# Mutating a nanobody against phosphoribosylglycinamide formyltransferase

The surface that this nanobody covers on phosphoribosylglycinamide formyltransferase, from the Patescibacteria group, comprises a loop bearing proline, leucine and phenylalanine, a strand with exposed backbone, and a neighbouring helix.

Target sequence: MNTKTPKNIAVFVSGTGSNFEAMLDKHIPVKLVVADRPCKALDRAKEVGIPTELIERKNFGVTFDRGLYTQKILEVLRTNDIHLVAMAGFMTILGESLFTEYDGFILNTHPSLLPLFKGDRAVRDALGAGAKETGCTIHIATARLDDGPILAQRSVPILPNDTTETLHERIKIEERALYPEVLKNILSGNLVLPHRVV

Starting nanobody: QVQLQESGGGLVQAGGSLRLSCAASGSTSGINFMGWYRQAPGKEREQVAGIRKGGTIDYADSVKGRFTISRDNDTVYLQMNSLKPEDTAVYYCAAMSLDSSIPGYVKWYWGQGTQVTVSS

Backbone model:
């Protein structure tokens, strides 16, 4: 039975793209950058000659057709022969069809020591709980937010004078080191992702 | 390298209590998280409660106020009070340990599971 190591990476962004920038600094071979809105990370990809796709989200709230939007994403991924998706600050929640087709091959980062403090207030929640440490987690993304297999973590101390902002910056430093390292190990075969084989 | 053994499951009437235990053995020094998960027939496995080595605890909303997780060295407990028929499931102990081979990487270990059945 043949096992394929993924090669063609797409990075999904919605904003500044600090993790995308870290991937560039570490020479991760990014094939495609996908954005749901105009953003600095998309502009940066254009500057360095990486193909880009802007799949602009036009509806917000209850009228958003997540299924249709997700199909547009899938068409782009297929057209570009993408094997691995790295979520890097992508803010649109995507439909189950993406997570079915790319099961085990979508990565995300989360600013907590998962499985603790899931959700979009993870840094504030860790600080408010009086935890002595927090960190970042690289995990396989599934349709259930922050709930896929954990691949790697790095911890940081929570200091007595921390605010949500100072703590988040400390987490981001470790995140920018960890995320490219995980990608590098996947591409080299040192870290084998689950492979869905019939 | 890490083995997990659950105990304490069984049959109980609604409103009753059970206490689950999970003992970790083997190479346990790297364990930084232990938790309880459950899987009802036809459903996905879900997190019930977790505790980190430093004592930070989290619970699923469905069990808050009824279940209490605690840890004594390499043994984790789940005190389950005010049990409901919806709590019927196989309960699995899980541990997450640092992988010494690749810095930053983690490895998960799972117990065999213990059946909890809550009759109405």
């Amino acid at each position: 039975m043949n096992t394929k190591t993924p090669k063609n990476i797409a990075v999904f962004v919605s904003g500044t793209g600090s993790n995308f920038e870290a991937m560039l600094d570490k020479h991760i071979p990014v094939k495609l950058v996908v954005a749901d809105r105009p953003c600095k990370a998309l502009d940066r990809a254009k500057e360095v000659g990486i193909p880009t796709e802007l799949i602009e989200r036009k509806n917000f709230g209850v009228t958003f057709d997540r299924g249709l939007y997700t199909q547009k994403i899938l068409e782009v991924l297929r057209t570009n022969d993408i094997h691995l998706v790295a979520m890097a600050g992508f803010m649109t929640i995507l439909g189950e069809s993406l997570f079915t087709e790319y099961d085990g091959f979508i990565l995300n980062t989360h600013p907590s020591l998962l499985p603790l403090f899931k959700g979009d207030r993870a840094v504030r929640d860790a600080l408010g709980a009086g935890a002595k440490e927090t960190g970042c987690t690289i995990h396989i993304a599934t349709a259930r937010l922050d709930d896929g297999p954990i691949l790697a973590q790095r911890s940081v101390p929570i200091l007595p004078n921390d605010t949500t902002e100072t703590l988040h910056e400390r987490i981001k430093i470790e995140e920018r080191a960890l995320y490219p390292e995980v990608l590098k190990n996947i591409l080299s075969g040192n870290l084998v992702l689950p492979h869905r084989v019939v | 390298q890490v083995q997990l053994q659950e105990s304490g499951g069984g049959l109980v009437q609604a409103g009753g209590s059970l206490r689950l235990s999970c003992a970790a053995s083997g190479s346990t020094s790297g364990i930084n998280f232990m938790g309880w998960y459950r899987q009802a027939p036809g459903k996905e496995r879900e997190q019930v409660a977790g505790i980190r080595k430093g004592g930070t605890i989290d619970y699923a909303d469905s069990v808050k106020g009824r279940f209490t997780i605690s840890r004594d060295n390499d043994t984790v407990y789940l005190q389950m009070n005010s049990l409901k028929p919806e709590d019927t499931a196989v309960y699995y102990c899980a541990a997450m340990s640092l992988d010494s081979s690749i810095p930053g990487y983690v490895k998960w270990y799972w117990g065999q599971g213990t059946q909890v059945t809550v009759s109405s």

Residues are numbered sequentially along each chain, without an antibody numbering scheme. Initially, the binder's CDR1 and CDR2 loops cover target P115 to F117, while CDR3 follows the strand from I150 to Q153. All structures and outcomes are computed rather than measured. Each round mutates the working design, the best so far.

## Round 1: R52P

Binder R52, in CDR2, lies against target L113 and L116 and forms a salt bridge with E133. With R52P, predicted binding deteriorates relative to the working design. No reliable pose emerges, but proline may distort the CDR2 backbone.

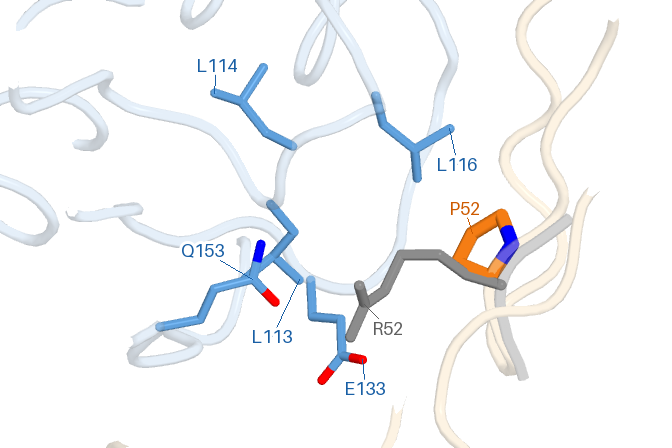
R52P near target L113, L116 and E133, with the old side chain gray, the new orange and target residues blue. Dashes in these pictures mark polar contacts in a single prediction; the text follows the consensus of the predictions, so the two can differ.

## Round 2: Y105F

Y105F removes the hydroxyl from a CDR3 tyrosine that touches target V182, N185 and L191 and hydrogen-bonds to N185. Against the working design it is predicted to bind better, and it is kept. The hydrogen bond disappears, but the ring retains its neighbours and adds target A152, suggesting that this largely nonpolar patch prefers a nonpolar ring.

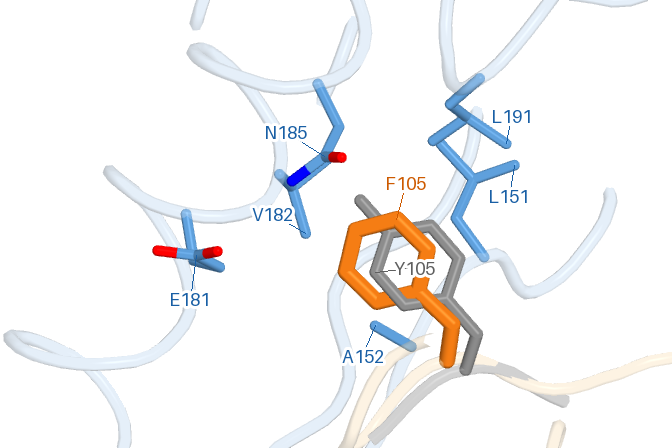
Y105F among target A152, V182, N185 and L191.

## Round 3: G50N and F105Y

G50N enlarges a CDR2 glycine that grazes target L116, and F105Y restores the hydroxyl near target V182 and N185. With both included, the binder is expected to fall far short of the working design. It cannot be placed with confidence. Tyrosine was already less favored, and asparagine may add crowding.

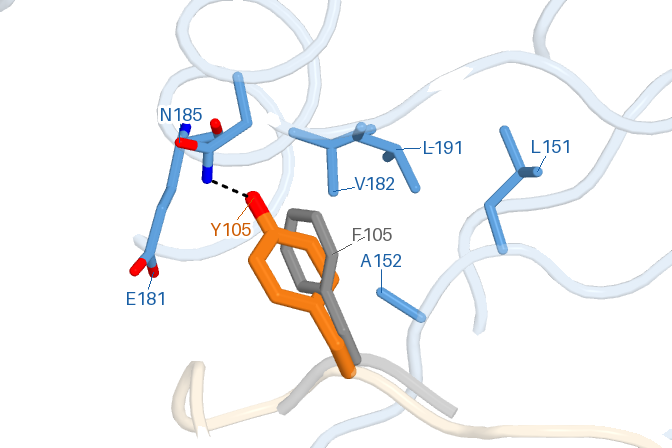
F105Y beside target A152, V182, N185 and L191.

## Round 4: G50P and G104A

G50P replaces the same glycine beside target L116, while G104A alters a CDR3 residue whose backbone hydrogen-bonds to that of target Q153. Predicted binding moves downward. Proline rests on L116, the backbone bond survives, and binder W110 reaches target V197, so the contacts do not explain the loss.

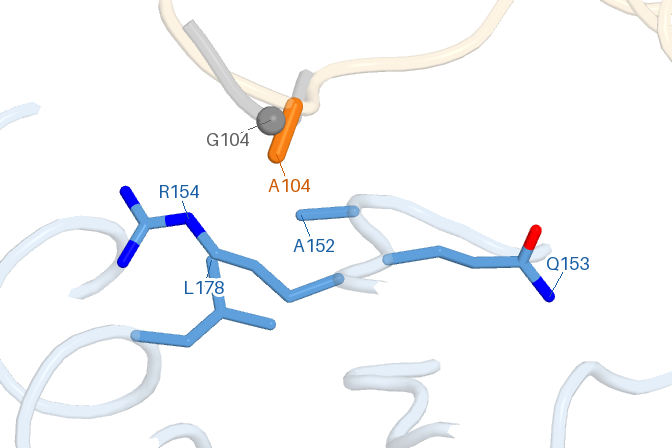
G104A near target Q153, R154 and L178.

## Round 5: I102V and P103A

I102V and P103A trim CDR3 residues that only brush target N185 and R154, respectively. Predicted binding stays about the same, and the working design is retained. The replacements are equally peripheral, which probably explains the tolerance.

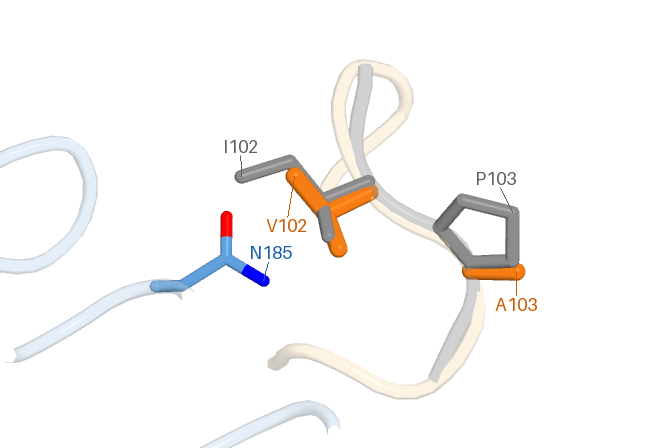
I102V and P103A with target N185.

## Round 6: R52Y and D58E

In CDR2, R52 now touches target L113 and L116 and hydrogen-bonds to Q153, while binder D58 skims target L116 and F117. Set against the working design, R52Y with D58E is predicted to be far worse. No dependable pose results. A rigid ring may fit poorly at 52, though the mutations cannot be separated.

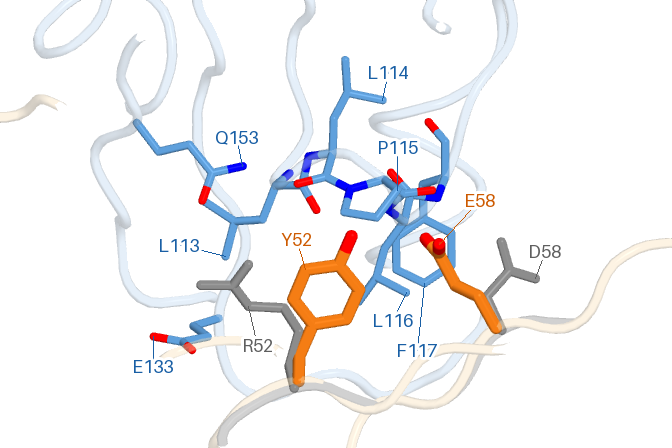
R52Y and D58E laid onto the earlier pose, near target L113, L116, F117 and Q153.

## Round 7: R52N and G104N

R52N shortens the arginine lying on target L113 and L116, and G104N adds a side chain where the backbone pairs with target Q153. Carrying both, the binder is expected to outbind the working design, and replaces it. Binder N52 retains L116. N104 keeps its backbone bond, meets target R154 and L178, and hydrogen-bonds to E181. These additions plausibly help, but either mutation could be responsible.

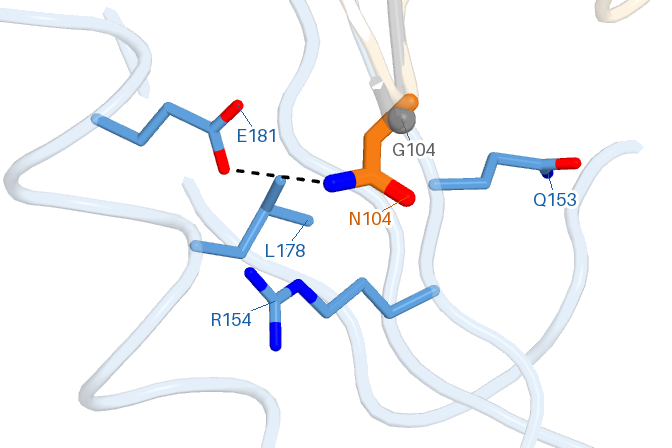
G104N with target Q153, R154, L178 and E181.

## Round 8: V106T

Binder V106, in CDR3, sits on target I150 and L151 and shares a backbone hydrogen bond with L151. For V106T, the direction of predicted binding is downward. Threonine adds target A152 and hydrogen bonds to the backbone of I150 and L151, but these may not repay the cost of stripping water from its hydroxyl.

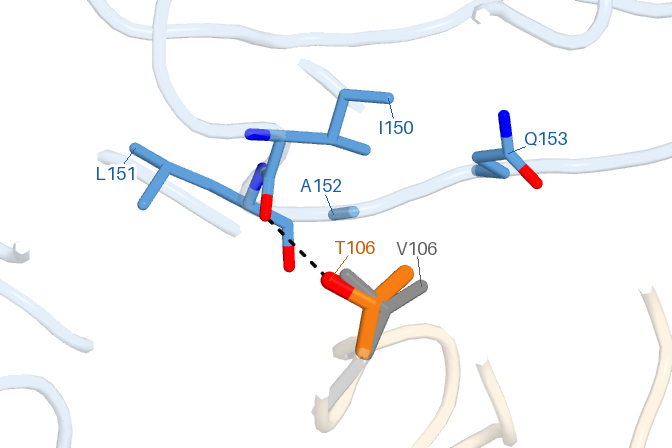
V106T along target I150 to Q153.

## Round 9: D58E and F105Y

D58E lengthens a residue at the fringe of target P115 to F117, and F105Y modifies the ring touching target A152, V182, N185 and L191. Predicted binding deteriorates. Glutamate contacts L116 and F117 and bonds to the F117 backbone, while tyrosine touches only target L151 and L191. The ring's withdrawal from the helix is a plausible cause, consistent with round 2.

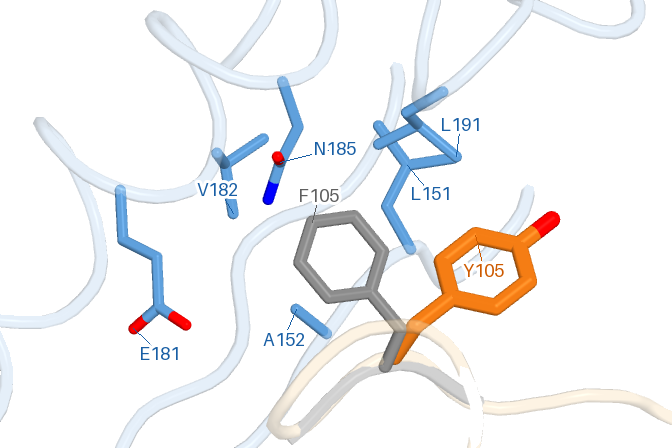
F105Y near target L151, V182, N185 and L191.

## Round 10: V106I

V106I enlarges the valine resting on target I150 and L151. Compared with the working design, it is predicted to bind worse. Isoleucine also reaches target A152 and Q153, but binder M96 loses Q153 and binder N104 loses its bond to target E181. The extra bulk apparently disturbs its neighbours.

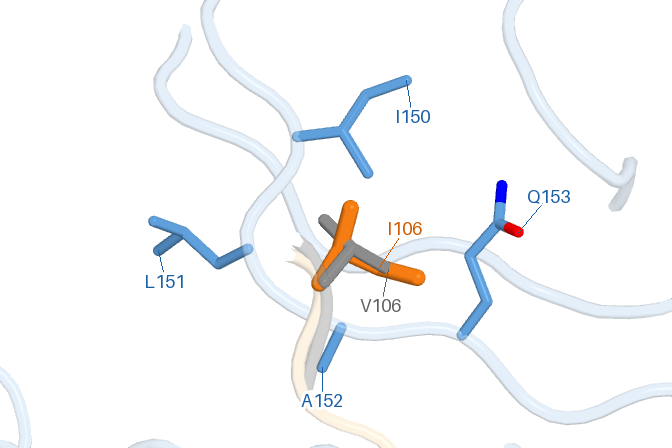
V106I along target I150 to Q153.

## Round 11: G55D and D58N

G55D alters a CDR2 position without stable target contact, and D58N neutralizes the aspartate bordering target P115 to F117. With this pair, the binder is expected to surpass the working design, and both are carried forward. Binder N58 hydrogen-bonds to the P115 backbone and leans on L116, while D55 remains unengaged. An amide can donate a hydrogen bond that a carboxylate cannot, which may explain the gain, although neither mutation is tested alone.

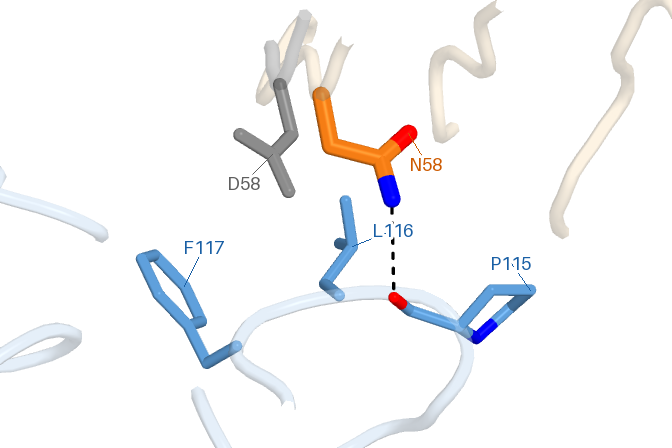
D58N beside target P115, L116 and F117.

## Round 12: V106A

V106A shrinks the valine on target I150 and L151. Predicted binding moves upward, and the mutation is kept. The pose shifts, with alanine touching I150 and bonding to its backbone instead of L151's. Binder L98 gains target I150, M96 gains target P115, and N58 trades its previous contacts for target F117. Since threonine and isoleucine both fared worse, small size probably lets CDR3 settle differently along the strand.

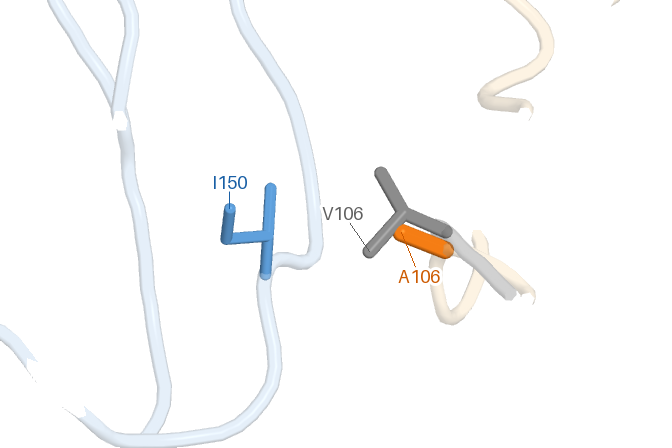
V106A at target I150, with the old binder laid onto the new pose.

## Round 13: N52Y

N52Y puts a ring where asparagine touches target L116. Relative to the working design, predicted binding deteriorates sharply. As in round 6, no trustworthy pose is found, suggesting that tyrosine is hard to accommodate beside this loop.

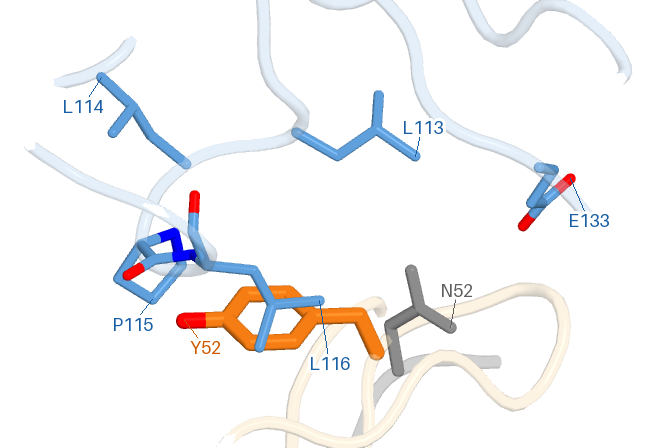
N52Y laid onto the earlier pose, near target L113 to L116 and E133.

## Round 14: P103V and K107S

In CDR3, P103 now contacts target A152, E181, V182 and N185, whereas binder K107 has no lasting partner. P103V with K107S is predicted to be roughly equivalent to the working design, and is not adopted. Valine moves to target N190, serine stays free, and binder N104 loses its backbone bond. Binder I102 takes over A152 and E181, perhaps compensating.

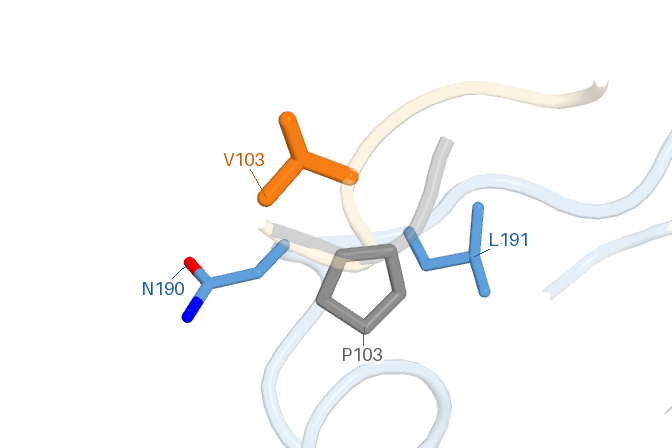
P103V near target N190 and L191, with the old binder laid onto the new pose.

## Round 15: L98T and S100T

L98T replaces a CDR3 leucine spanning target I150, A152 and Q153, and S100T changes a serine glancing off target R154. As long as both are present, the binder is expected to underperform the working design badly. The pose shifts, and neither threonine holds a steady contact. Losing leucine's nonpolar reach seems the likelier cause, though it is not isolated.

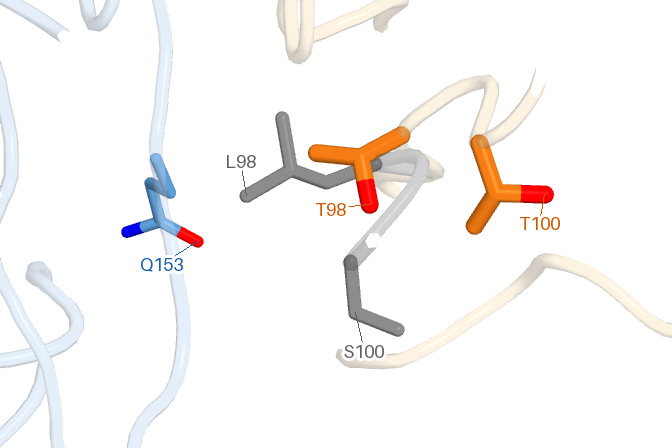
L98T and S100T with target Q153, the old binder laid onto the new pose.

## Round 16: N52Y and N104G

N52Y replaces the asparagine on target L116, and N104G replaces the one whose backbone now pairs with target L151. Predicted binding turns steeply downward. In a different pose, tyrosine meets target P115 and I150, and glycine pairs with target Q153. N52Y alone is very costly, so glycine's share is unclear here.

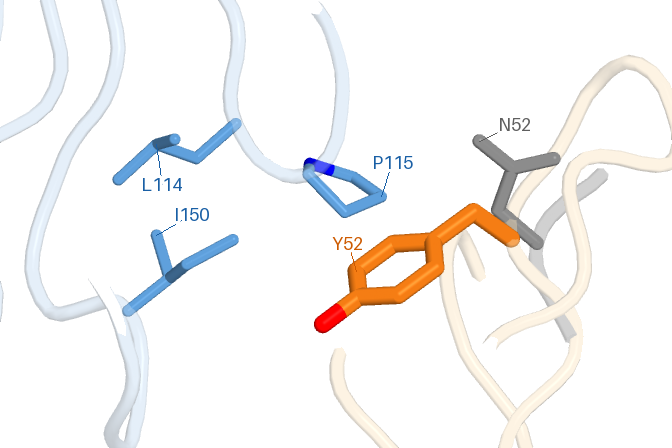
N52Y near target L114, P115 and I150, with the old binder laid onto the new pose.

## Round 17: N104G

N104G alone removes the side chain from the residue bonded to the backbone of target L151. Predicted binding deteriorates greatly against the working design. The bond returns to target Q153, and binder N58, M96 and L98 lose the contacts gained in round 12. Asparagine's own contact is through its backbone, so it may help by restraining a loop that glycine leaves too flexible.

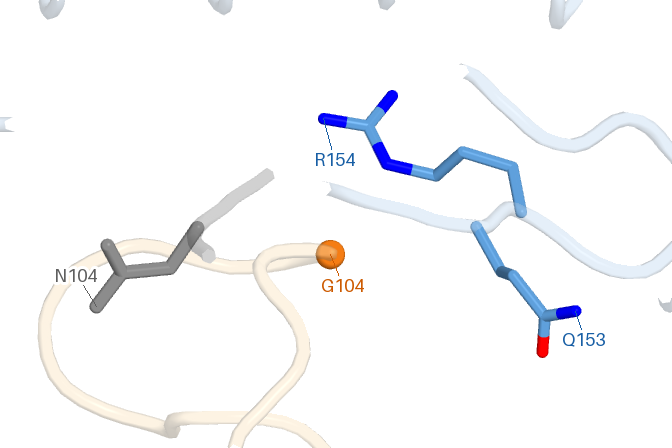
N104G near target Q153 and R154, with the old binder laid onto the new pose.

## Round 18: G54I

G54I adds a branched side chain to a CDR2 glycine that scarcely reaches target E133. Against the working design, it is predicted to be much worse. Isoleucine presses on E133, while binder L98, P103 and A106 lose packing with target A152, N185 and I150, respectively. Nonpolar bulk beside a carboxylate, or a strained turn, may unsettle the wider interface.

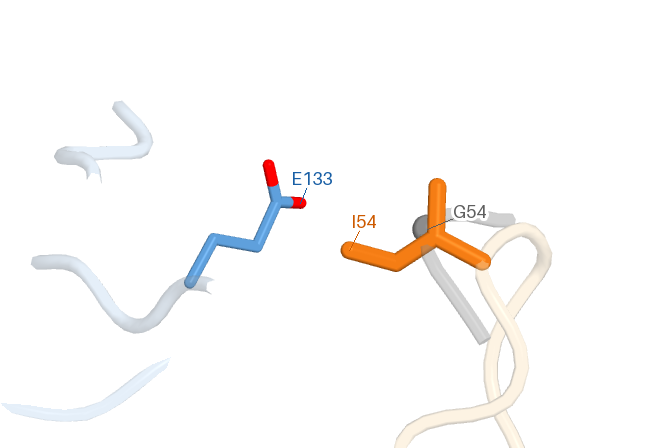
G54I beside target E133.

## The final design: R52N, G55D, D58N, G104N, Y105F and V106A

The design from round 12 is the best overall, with a confidently modelled interface and far better predicted binding than the start.

Final sequence: QVQLQESGGGLVQAGGSLRLSCAASGSTSGINFMGWYRQAPGKEREQVAGINKGDTINYADSVKGRFTISRDNDTVYLQMNSLKPEDTAVYYCAAMSLDSSIPNFAKWYWGQGTQVTVSS

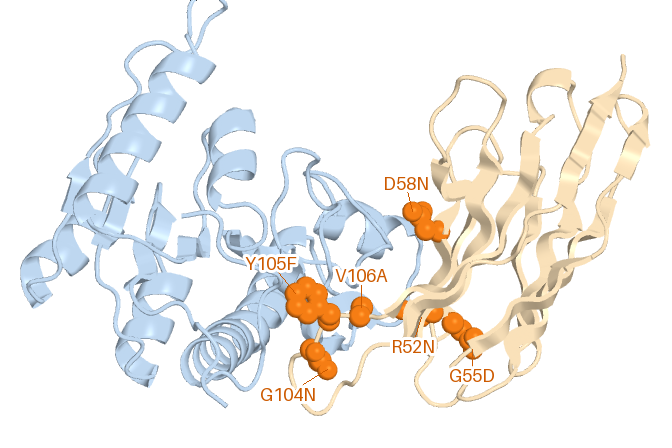
The final complex, with the target pale blue, the binder pale orange and side chains that differ from the start as orange spheres.

## What this target wants from a binder

The predictions favor a CDR3 that pairs its backbone with target I150 and L151, using a small alanine at 106 and asparagine rather than glycine at 104. Nonpolar packing surrounds this pairing. Binder M96 and L98 cover target I150, and F105 lies among target P149, L151, L191, L193 and P194. Binder P103 meets the helix but appears replaceable.

At the target's P115 to F117 loop, the favored design has compact amides at 52 and 58, each introduced alongside another mutation. Binder F33, T56 and W108 also cover this loop, and framework E44 forms a salt bridge with target R144, although these positions are untested.

The predictions disfavor tyrosine or proline at 52, isoleucine at 54, tyrosine at 105 and branched residues at 106. Less certainly, they also disfavor replacing G50 or L98. An added local contact is of doubtful value when it displaces others across the interface.